Engineer: The target is protein-UDP acetylgalactosaminyltransferase 7 from Rhabditida, possibly a single domain of it: MDEYARYYFIREPQAQKVDPGDLSAQIALKERLHCKPFKWYLDKVAYDVLPSYPFPAENKVWGEARNPHTGKCLDRMGGIPGPLGVNGCHGYGGNQLLRLNVEGQLTQGEWCLTPKGKRVEANHCTKGTIDGPWQYDTETGHIIYTRPRVQECLTVDKPNVGDLTLTRCSPSNPLQKFVWTEFYQR

The starting design is a 91-residue minibinder: GRLEEVIRLLRELAEKLTEAMASDEPDVEELRRIRRRIVDALKSDPELRREFLRYAEEVRRHPRPDSDEGIYFVLITTSIYLYVRAWERNQ

Modelled complex:
Amino acid sequence: MDEYARYYFIREPQAQKVDPGDLSAQIALKERLHCKPFKWYLDKVAYDVLPSYPFPAENKVWGEARNPHTGKCLDRMGGIPGPLGVNGCHGYGGNQLLRLNVEGQLTQGEWCLTPKGKRVEANHCTKGTIDGPWQYDTETGHIIYTRPRVQECLTVDKPNVGDLTLTRCSPSNPLQKFVWTEFYQR
Amino acid sequence: GRLEEVIRLLRELAEKLTEAMASDEPDVEELRRIRRRIVDALKSDPELRREFLRYAEEVRRHPRPDSDEGIYFVLITTSIYLYVRAWERNQ
């Protein structure tokens, strides 16, 4: 996969995980064969795209983020701005397909997830890296937002009504553990 | 309708980009003119813009091209979608 096809697959990572015979593998091959023309197009014809929408940073982890203790998944709810919460895992992606990239942005679709007090809200992404830093600790399963003097973790608060909060990270809190599963497009 | 005209222009732009691949002297200004027509229409008509954004979102979620021109259609549509979304935020 060359760098110009990354424009598509960074935004739609599930397209790389479709079963054999899927159209997404054929798309990736055809895009490799035409990468230089699309880079040329962006440079010469659509030169205002990349200043407004730089290539997205590579994903560290992506997909469905499930809390094993409650069986609930992270879910971007409602409109924009709107809350990040939890809901029953449906396995179809959409509002439950999240991406955490190497620049520390946590996103769903076009939207960045940022704290508002002890809650997390989906809003327009700000250019650069100021919509982070988010981290994922593979040993604890924590999804961490680092503040100047404290680290806070995404925490399931009231799973029956879908509430999610940021609270101080605790190694033994099962409501702060998330496991990521990549989607397959069928 | 006006969305159908935007879609026609998107296909024309994809076709012309495909032709530019085969050319030693691609017509950059024609490609720019076609793109400008699409973008100007979307900036000037809020209802058309909403329809386009919905259409482009479906194209992004279900990219089923069966040709080189089809691949360019998806990539071009996505790039204009992203540009228009960014422009709209700054209004």

Where does it sit?

Analyst: Every structure and outcome here comes from a prediction model, and nothing is measured. The binder's first two helices cover target Trp40, Tyr41 and Val45, beside Asp48. Its third helix reaches the acidic target residues Glu12 and Glu110, and its fourth runs along target Phe38, Val49 and Tyr53. This design is our first incumbent, the one to beat.

Engineer: In the binder, are tyrosine in place of Arg61, glutamine in place of Leu75 and lysine in place of Arg89 likely to strengthen binding?

Analyst: No, they are probably neutral, so the incumbent stays. Leu75 rests against target Phe38, and glutamine is more polar, but the new design cannot be placed reliably enough to explain the tie.

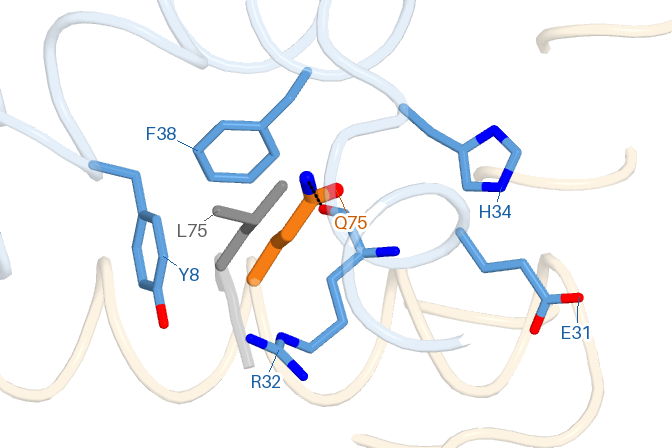
Glutamine (orange) in place of Leu75 (gray), with target residues including His34 and Phe38 in blue. Only one of the repeated predictions is pictured each time, with dashes for its possible hydrogen bonds; the text counts only contacts that most of the models share.

Engineer: How would binding shift with valine in place of both Pro26 and Leu31, alanine in place of Pro63 and glutamate in place of Arg85?

Analyst: It would likely weaken. Pro26 and Leu31 both lie against target Trp40. Valines may cover that ring less well, though the new pose is uncertain.

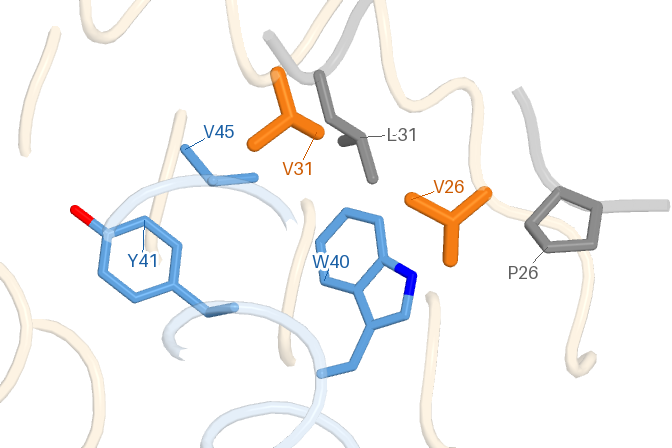
Valine in place of Leu31 and Pro26, near target Trp40, Tyr41 and Val45.

Engineer: Characterise the effect of valine in place of Leu13 and Pro26, glutamate in place of Arg60 and serine in place of Tyr72.

Analyst: Unfavourable: predicted binding suffers. Arg60 forms salt bridges with target Glu12 and Glu110, which could repel a glutamate. No dependable structure confirms that.

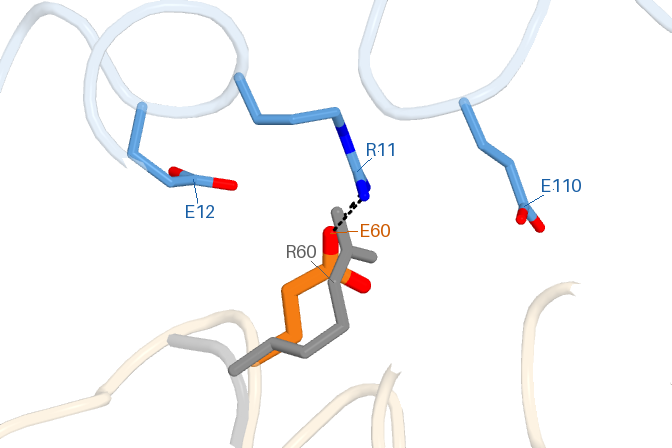
Glutamate in place of Arg60, near target Arg11, Glu12 and Glu110.

Engineer: Tell me whether tryptophan in place of Pro26 and Arg60, with tyrosine in place of Arg32, affects binding.

Analyst: It seems to: modelled binding weakens. The pose is unresolved, but tryptophan cannot make Arg60's salt bridges, and Arg32's hydrogen bond to the target Lys44 backbone may go too.

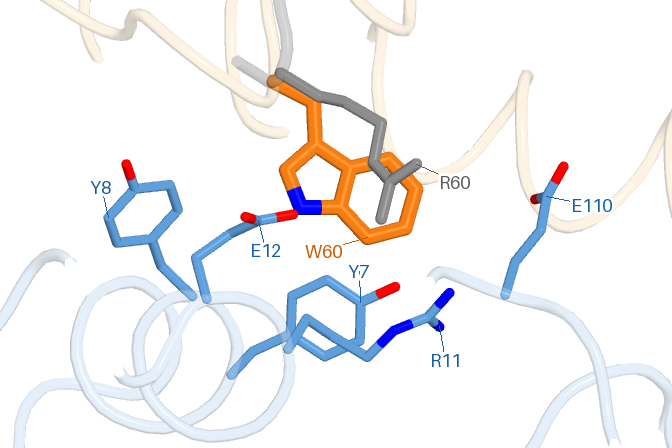
Tryptophan in place of Arg60, near target Tyr8, Glu12 and Glu110.

Engineer: Are leucine in place of Met21, isoleucine in place of Pro65 and threonine in place of Arg85 likely to help?

Analyst: No, predicted binding is about the same. Position 21 trades target Pro37 for Trp40, perhaps an even exchange, while Pro65 and Arg85 have only glancing contacts to lose.

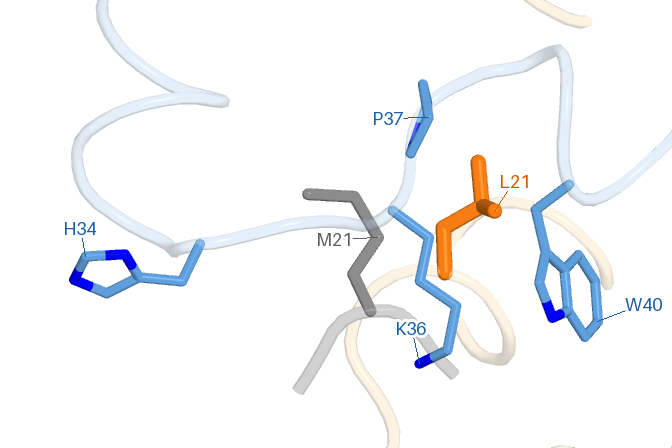
Leucine in place of Met21, near target Pro37 and Trp40.

Engineer: How would binding shift with methionine in place of Ala20, asparagine in place of Arg61, glutamate in place of Asp68 and glutamine in place of Tyr81?

Analyst: It would probably not shift, so the start remains the incumbent. Position 61 keeps its hydrogen bond to target Gln185, which uses the binder's backbone. Asp68's bond to target His34 and Arg60's bridge to target Glu110 disappear without evident net cost.

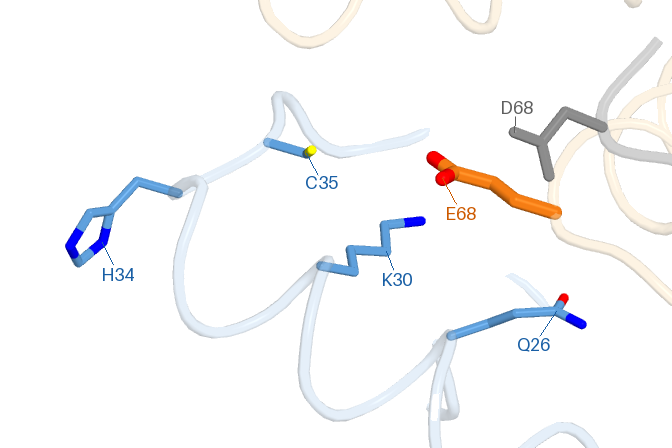
Glutamate in place of Asp68, near target Gln26, Lys30 and His34.

Engineer: Characterise alanine in place of Gly70, methionine in place of Ile71, isoleucine in place of Ser79 and aspartate in place of Asn90.

Analyst: Favourable: predicted binding improves, and this becomes the incumbent. Ser79 meets only target Val49, whereas the larger, nonpolar isoleucine also reaches Tyr7, Phe38 and Leu42. Asp90 gains a salt bridge to target Lys127, and position 71 moves from target Glu31 to Lys30. Ala70 makes no lasting contact but may steady its helix. No single replacement can claim the gain.

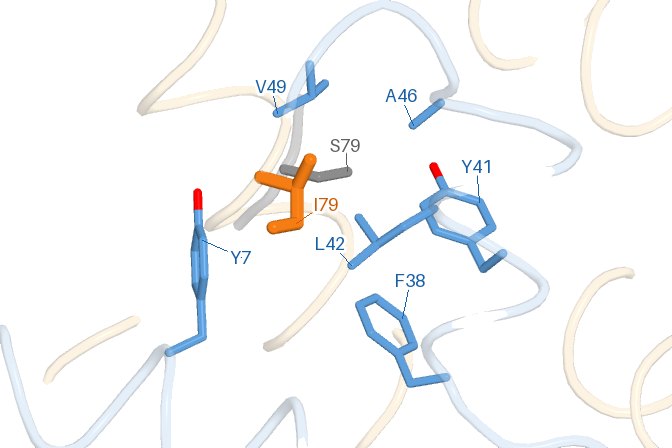
Isoleucine in place of Ser79, near target Tyr7, Phe38, Leu42 and Val49.

Engineer: Tell me whether glutamate in place of Ala22, isoleucine in place of Arg35, asparagine in place of Ile79 and lysine in place of Glu88 affect binding.

Analyst: They seem to: predicted binding weakens. Isoleucine cannot reproduce Arg35's salt bridge to target Asp48, a plausible cost, although the design finds no clear placement.

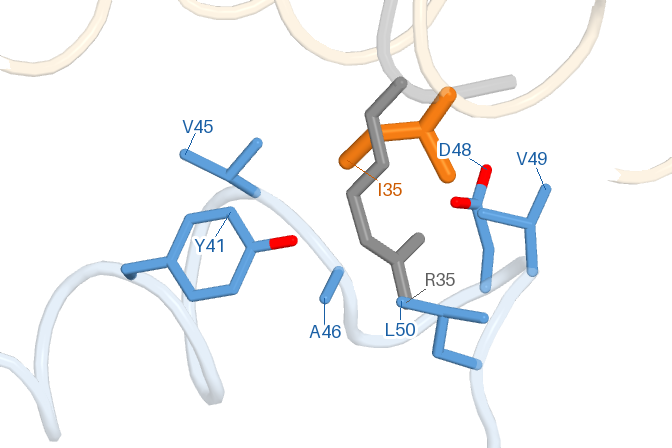
Isoleucine in place of Arg35, near target Val45, Ala46 and Asp48.

Engineer: Are phenylalanine in place of Tyr72, serine in place of Ile79 and glycine in place of Ala86 likely to strengthen binding?

Analyst: No, they are probably neutral, and the incumbent stays. Position 72 leaves target Phe38, Ser79 engages only target Tyr7, and Gly86 just grazes target Tyr53. A new hydrogen bond from Arg89 to the target Ser52 backbone may compensate. Isoleucine at 79 therefore looks dispensable here.

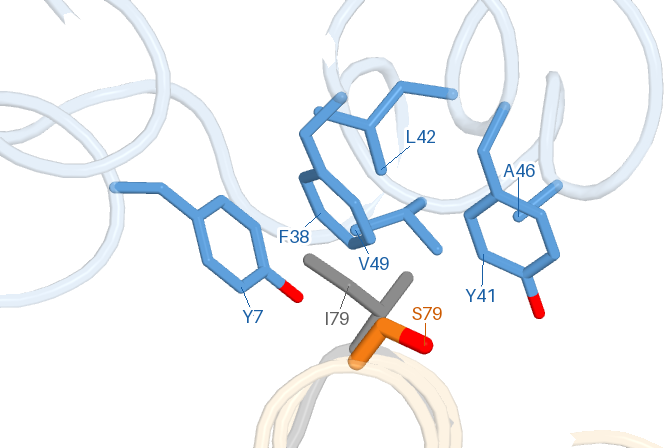
Serine in place of Ile79, near target Tyr7, Phe38 and Val49.

Engineer: How would binding shift with lysine in place of Leu31, glutamine in place of Arg32, asparagine in place of Arg35 and leucine in place of Glu88?

Analyst: It would likely weaken greatly, with no trustworthy pose. Leu31, Arg32 and Arg35 all surround target Val45. Putting a charge on that nonpolar patch while removing the bridge to target Asp48 may undo the second helix's grip.

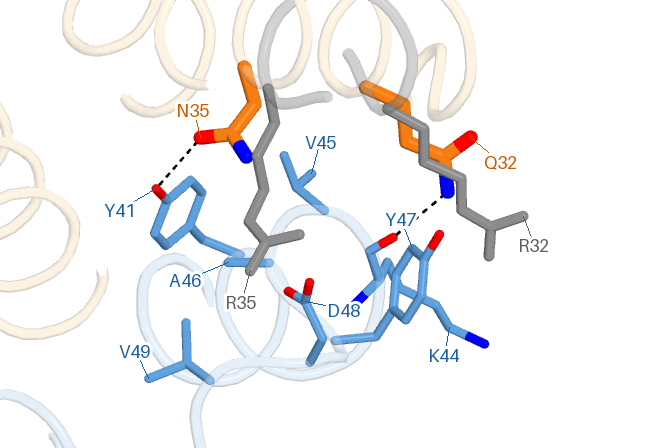
Asparagine in place of Arg35 and glutamine in place of Arg32, near target Lys44, Val45 and Asp48.

Engineer: Characterise lysine in place of Arg60, phenylalanine in place of Pro65 and serine in place of Trp87.

Analyst: Strongly favourable: predicted binding improves greatly, giving a new incumbent. Where Pro65 only skims the surface, phenylalanine settles against target Tyr8, Phe9 and Val18, a hydrophobic patch suited to its ring. Lys60 keeps the bridges to target Glu12 and Glu110 and lies snugly against them. Ser87 gives up only a faint contact with target Tyr53. Binder Pro63 and Val74 gain contacts too, so the credit belongs to the set.

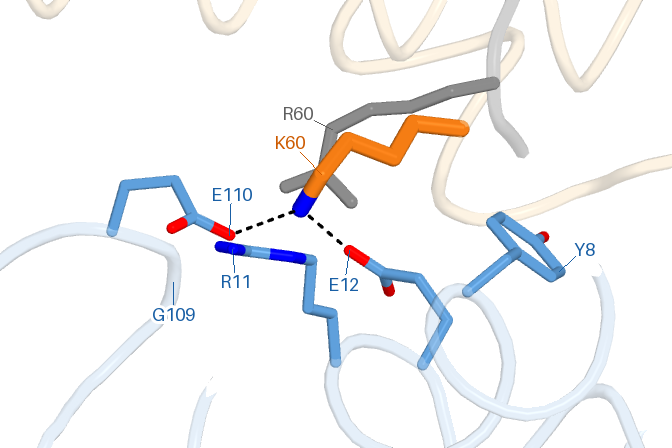
Lysine in place of Arg60, near target Tyr8, Glu12 and Glu110.

Engineer: Tell me whether valine in place of Ser23, methionine in place of Arg32, arginine in place of Pro63 and glutamate in place of Arg89 affect binding.

Analyst: They seem to: modelled binding weakens sharply. Positions 32 and 89 lose hydrogen bonds to the target backbone at Lys44 and Ser52, although Glu89 bonds to target His124. Position 63 leaves target Tyr8, and Phe65 loses target Phe9, suggesting that the rigid proline helps position this loop.

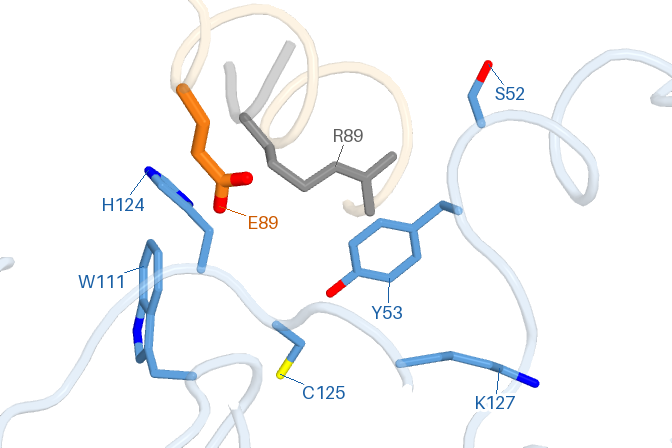
Glutamate in place of Arg89, near target Ser52, Trp111, His124 and Lys127.

Engineer: Are isoleucine in place of Pro26, glycine in place of Leu75 and serine in place of Arg89 likely to strengthen binding?

Analyst: No, they probably weaken it greatly. Ile26 keeps proline's contacts. Gly75 makes a backbone hydrogen bond to target Tyr4, but has no side chain to cover target Tyr8 and Phe38, and may loosen the helix. The short Ser89 retains target His124 but loses Ser52 and Lys127.

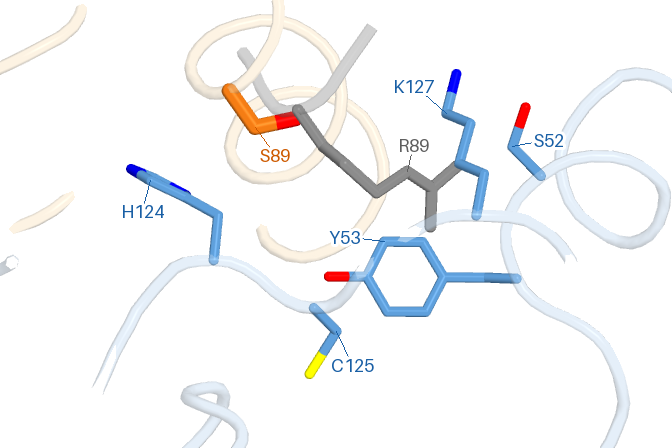
Serine in place of Arg89, near target Ser52, His124 and Lys127.

Engineer: How would binding shift with aspartate in place of Leu13, threonine in place of Ile79, histidine in place of Tyr83 and lysine in place of Ala86?

Analyst: It would likely weaken. Hydrogen bonds appear to target Tyr41, Asp48 and Tyr53, but position 79 loses target Leu42 and position 83 loses target Val49. Polar groups must shed water to bond, so they may not repay the lost nonpolar contact.

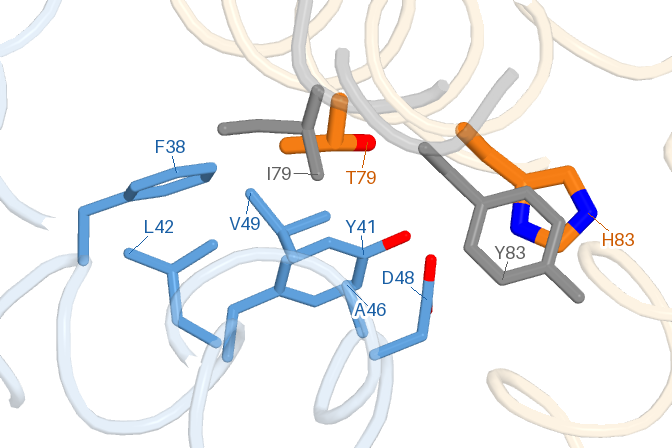
Threonine in place of Ile79 and histidine in place of Tyr83, near target Leu42, Asp48 and Val49.

Engineer: Characterise phenylalanine in place of Leu31, glutamine in place of Arg35, histidine in place of Leu75 and glutamate in place of Leu82.

Analyst: Very unfavourable: predicted binding suffers badly. Without a reliable pose I can only infer why. Glutamine lacks the charge to pair with target Asp48, and Glu82 puts an acid where leucine meets target Glu110.

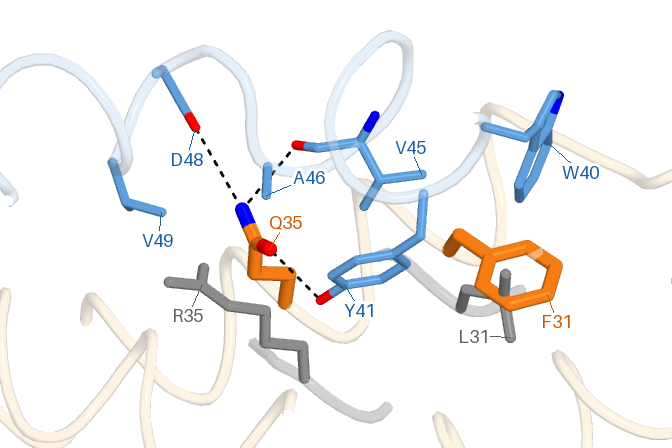
Glutamine in place of Arg35 and phenylalanine in place of Leu31, near target Trp40, Val45 and Asp48.

Engineer: Tell me whether methionine in place of Arg35, histidine in place of Lys60 and alanine in place of Phe65 affect binding.

Analyst: They seem to: expected binding falls steeply. The new arrangement is unclear, but the design gives up positive charges facing target Asp48, Glu12 and Glu110, along with the ring that meets target Tyr8 and Phe9.

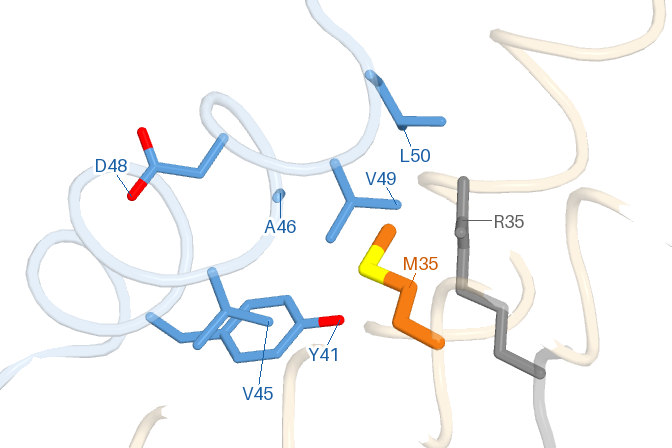
Methionine in place of Arg35, near target Val45, Ala46 and Asp48.

Engineer: Are methionine in place of Arg32, lysine in place of Arg35, valine in place of Lys60 and histidine in place of Leu82 likely to help?

Analyst: No, predicted binding is far weaker. Lys35 still bridges to target Asp48, and His82 keeps leucine's neighbours while adding target Pro54. Suspicion falls more on Val60, which loses lysine's salt bridges, and Met32, which loses the bond to target Lys44, though neither is tested alone.

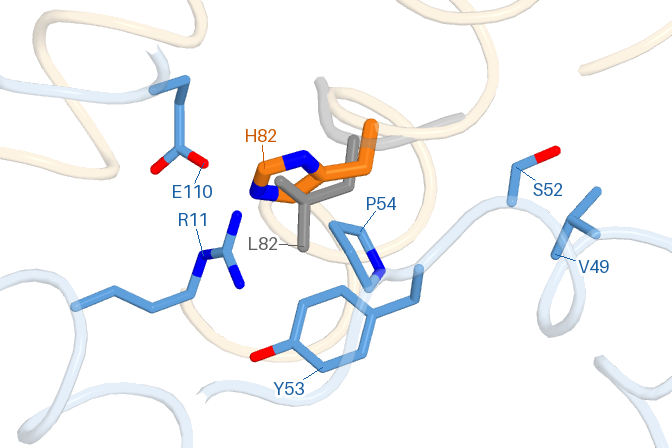
Histidine in place of Leu82, near target Arg11, Tyr53, Pro54 and Glu110.

Engineer: How would binding shift with phenylalanine in place of Met21 and Ile76, asparagine in place of Arg32 and methionine in place of Lys60?

Analyst: It would likely weaken greatly. Methionine has roughly lysine's reach but no charge for target Glu12 and Glu110, and the rings may crowd target Trp40 and Tyr41. The pose is too uncertain to tell.

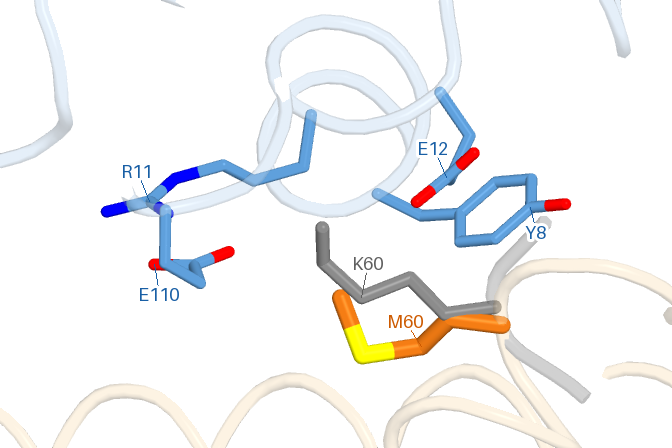
Methionine in place of Lys60, near target Tyr8, Glu12 and Glu110.

Engineer: Which design is best overall?

Analyst: The incumbent, which carries Lys60, Phe65, Ala70, Met71, Ile79, Ser87 and Asp90. It has a confidently modelled interface and is predicted to bind far better than the start: GRLEEVIRLLRELAEKLTEAMASDEPDVEELRRIRRRIVDALKSDPELRREFLRYAEEVKRHPRFDSDEAMYFVLITTIIYLYVRASERDQ

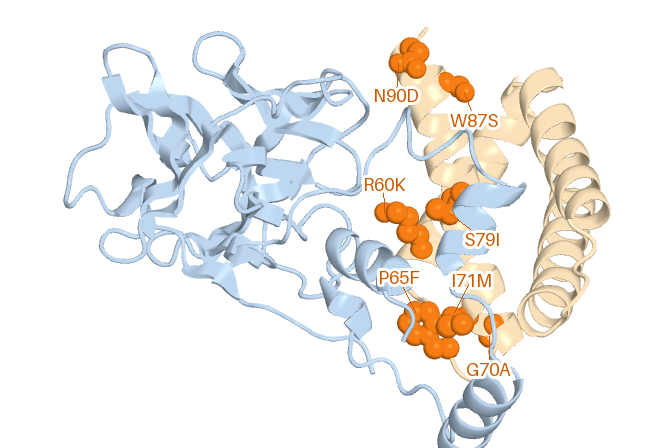
The whole final complex, with the target pale blue, the binder pale orange and side chains that differ from the start as orange spheres.

Engineer: What does this target want from a binder?

Analyst: The replacements come in groups, so each preference is an inference. The predictions favour positive side chains at binder position 35, facing target Asp48, and position 60, facing target Glu12 and Glu110. They also favour keeping Arg32, which bonds to the target Lys44 backbone.

Much of the remaining interface is nonpolar. Binder Met21, Pro26, Val28 and Leu31 enclose target Trp40, while binder Leu75, Ile79, Leu82 and Tyr83 cover the strip formed by target Phe38, Val49 and Tyr53. Serine at 79 is tolerated in one combination. In the binder's loop, the predictions favour Pro63 together with an aromatic ring at 65 against target Tyr8, Phe9 and Val18.

They disfavour designs that remove the positive charge at 35 or 60, replace Leu31, put glycine at 75, or trade nonpolar contact for extra hydrogen bonds.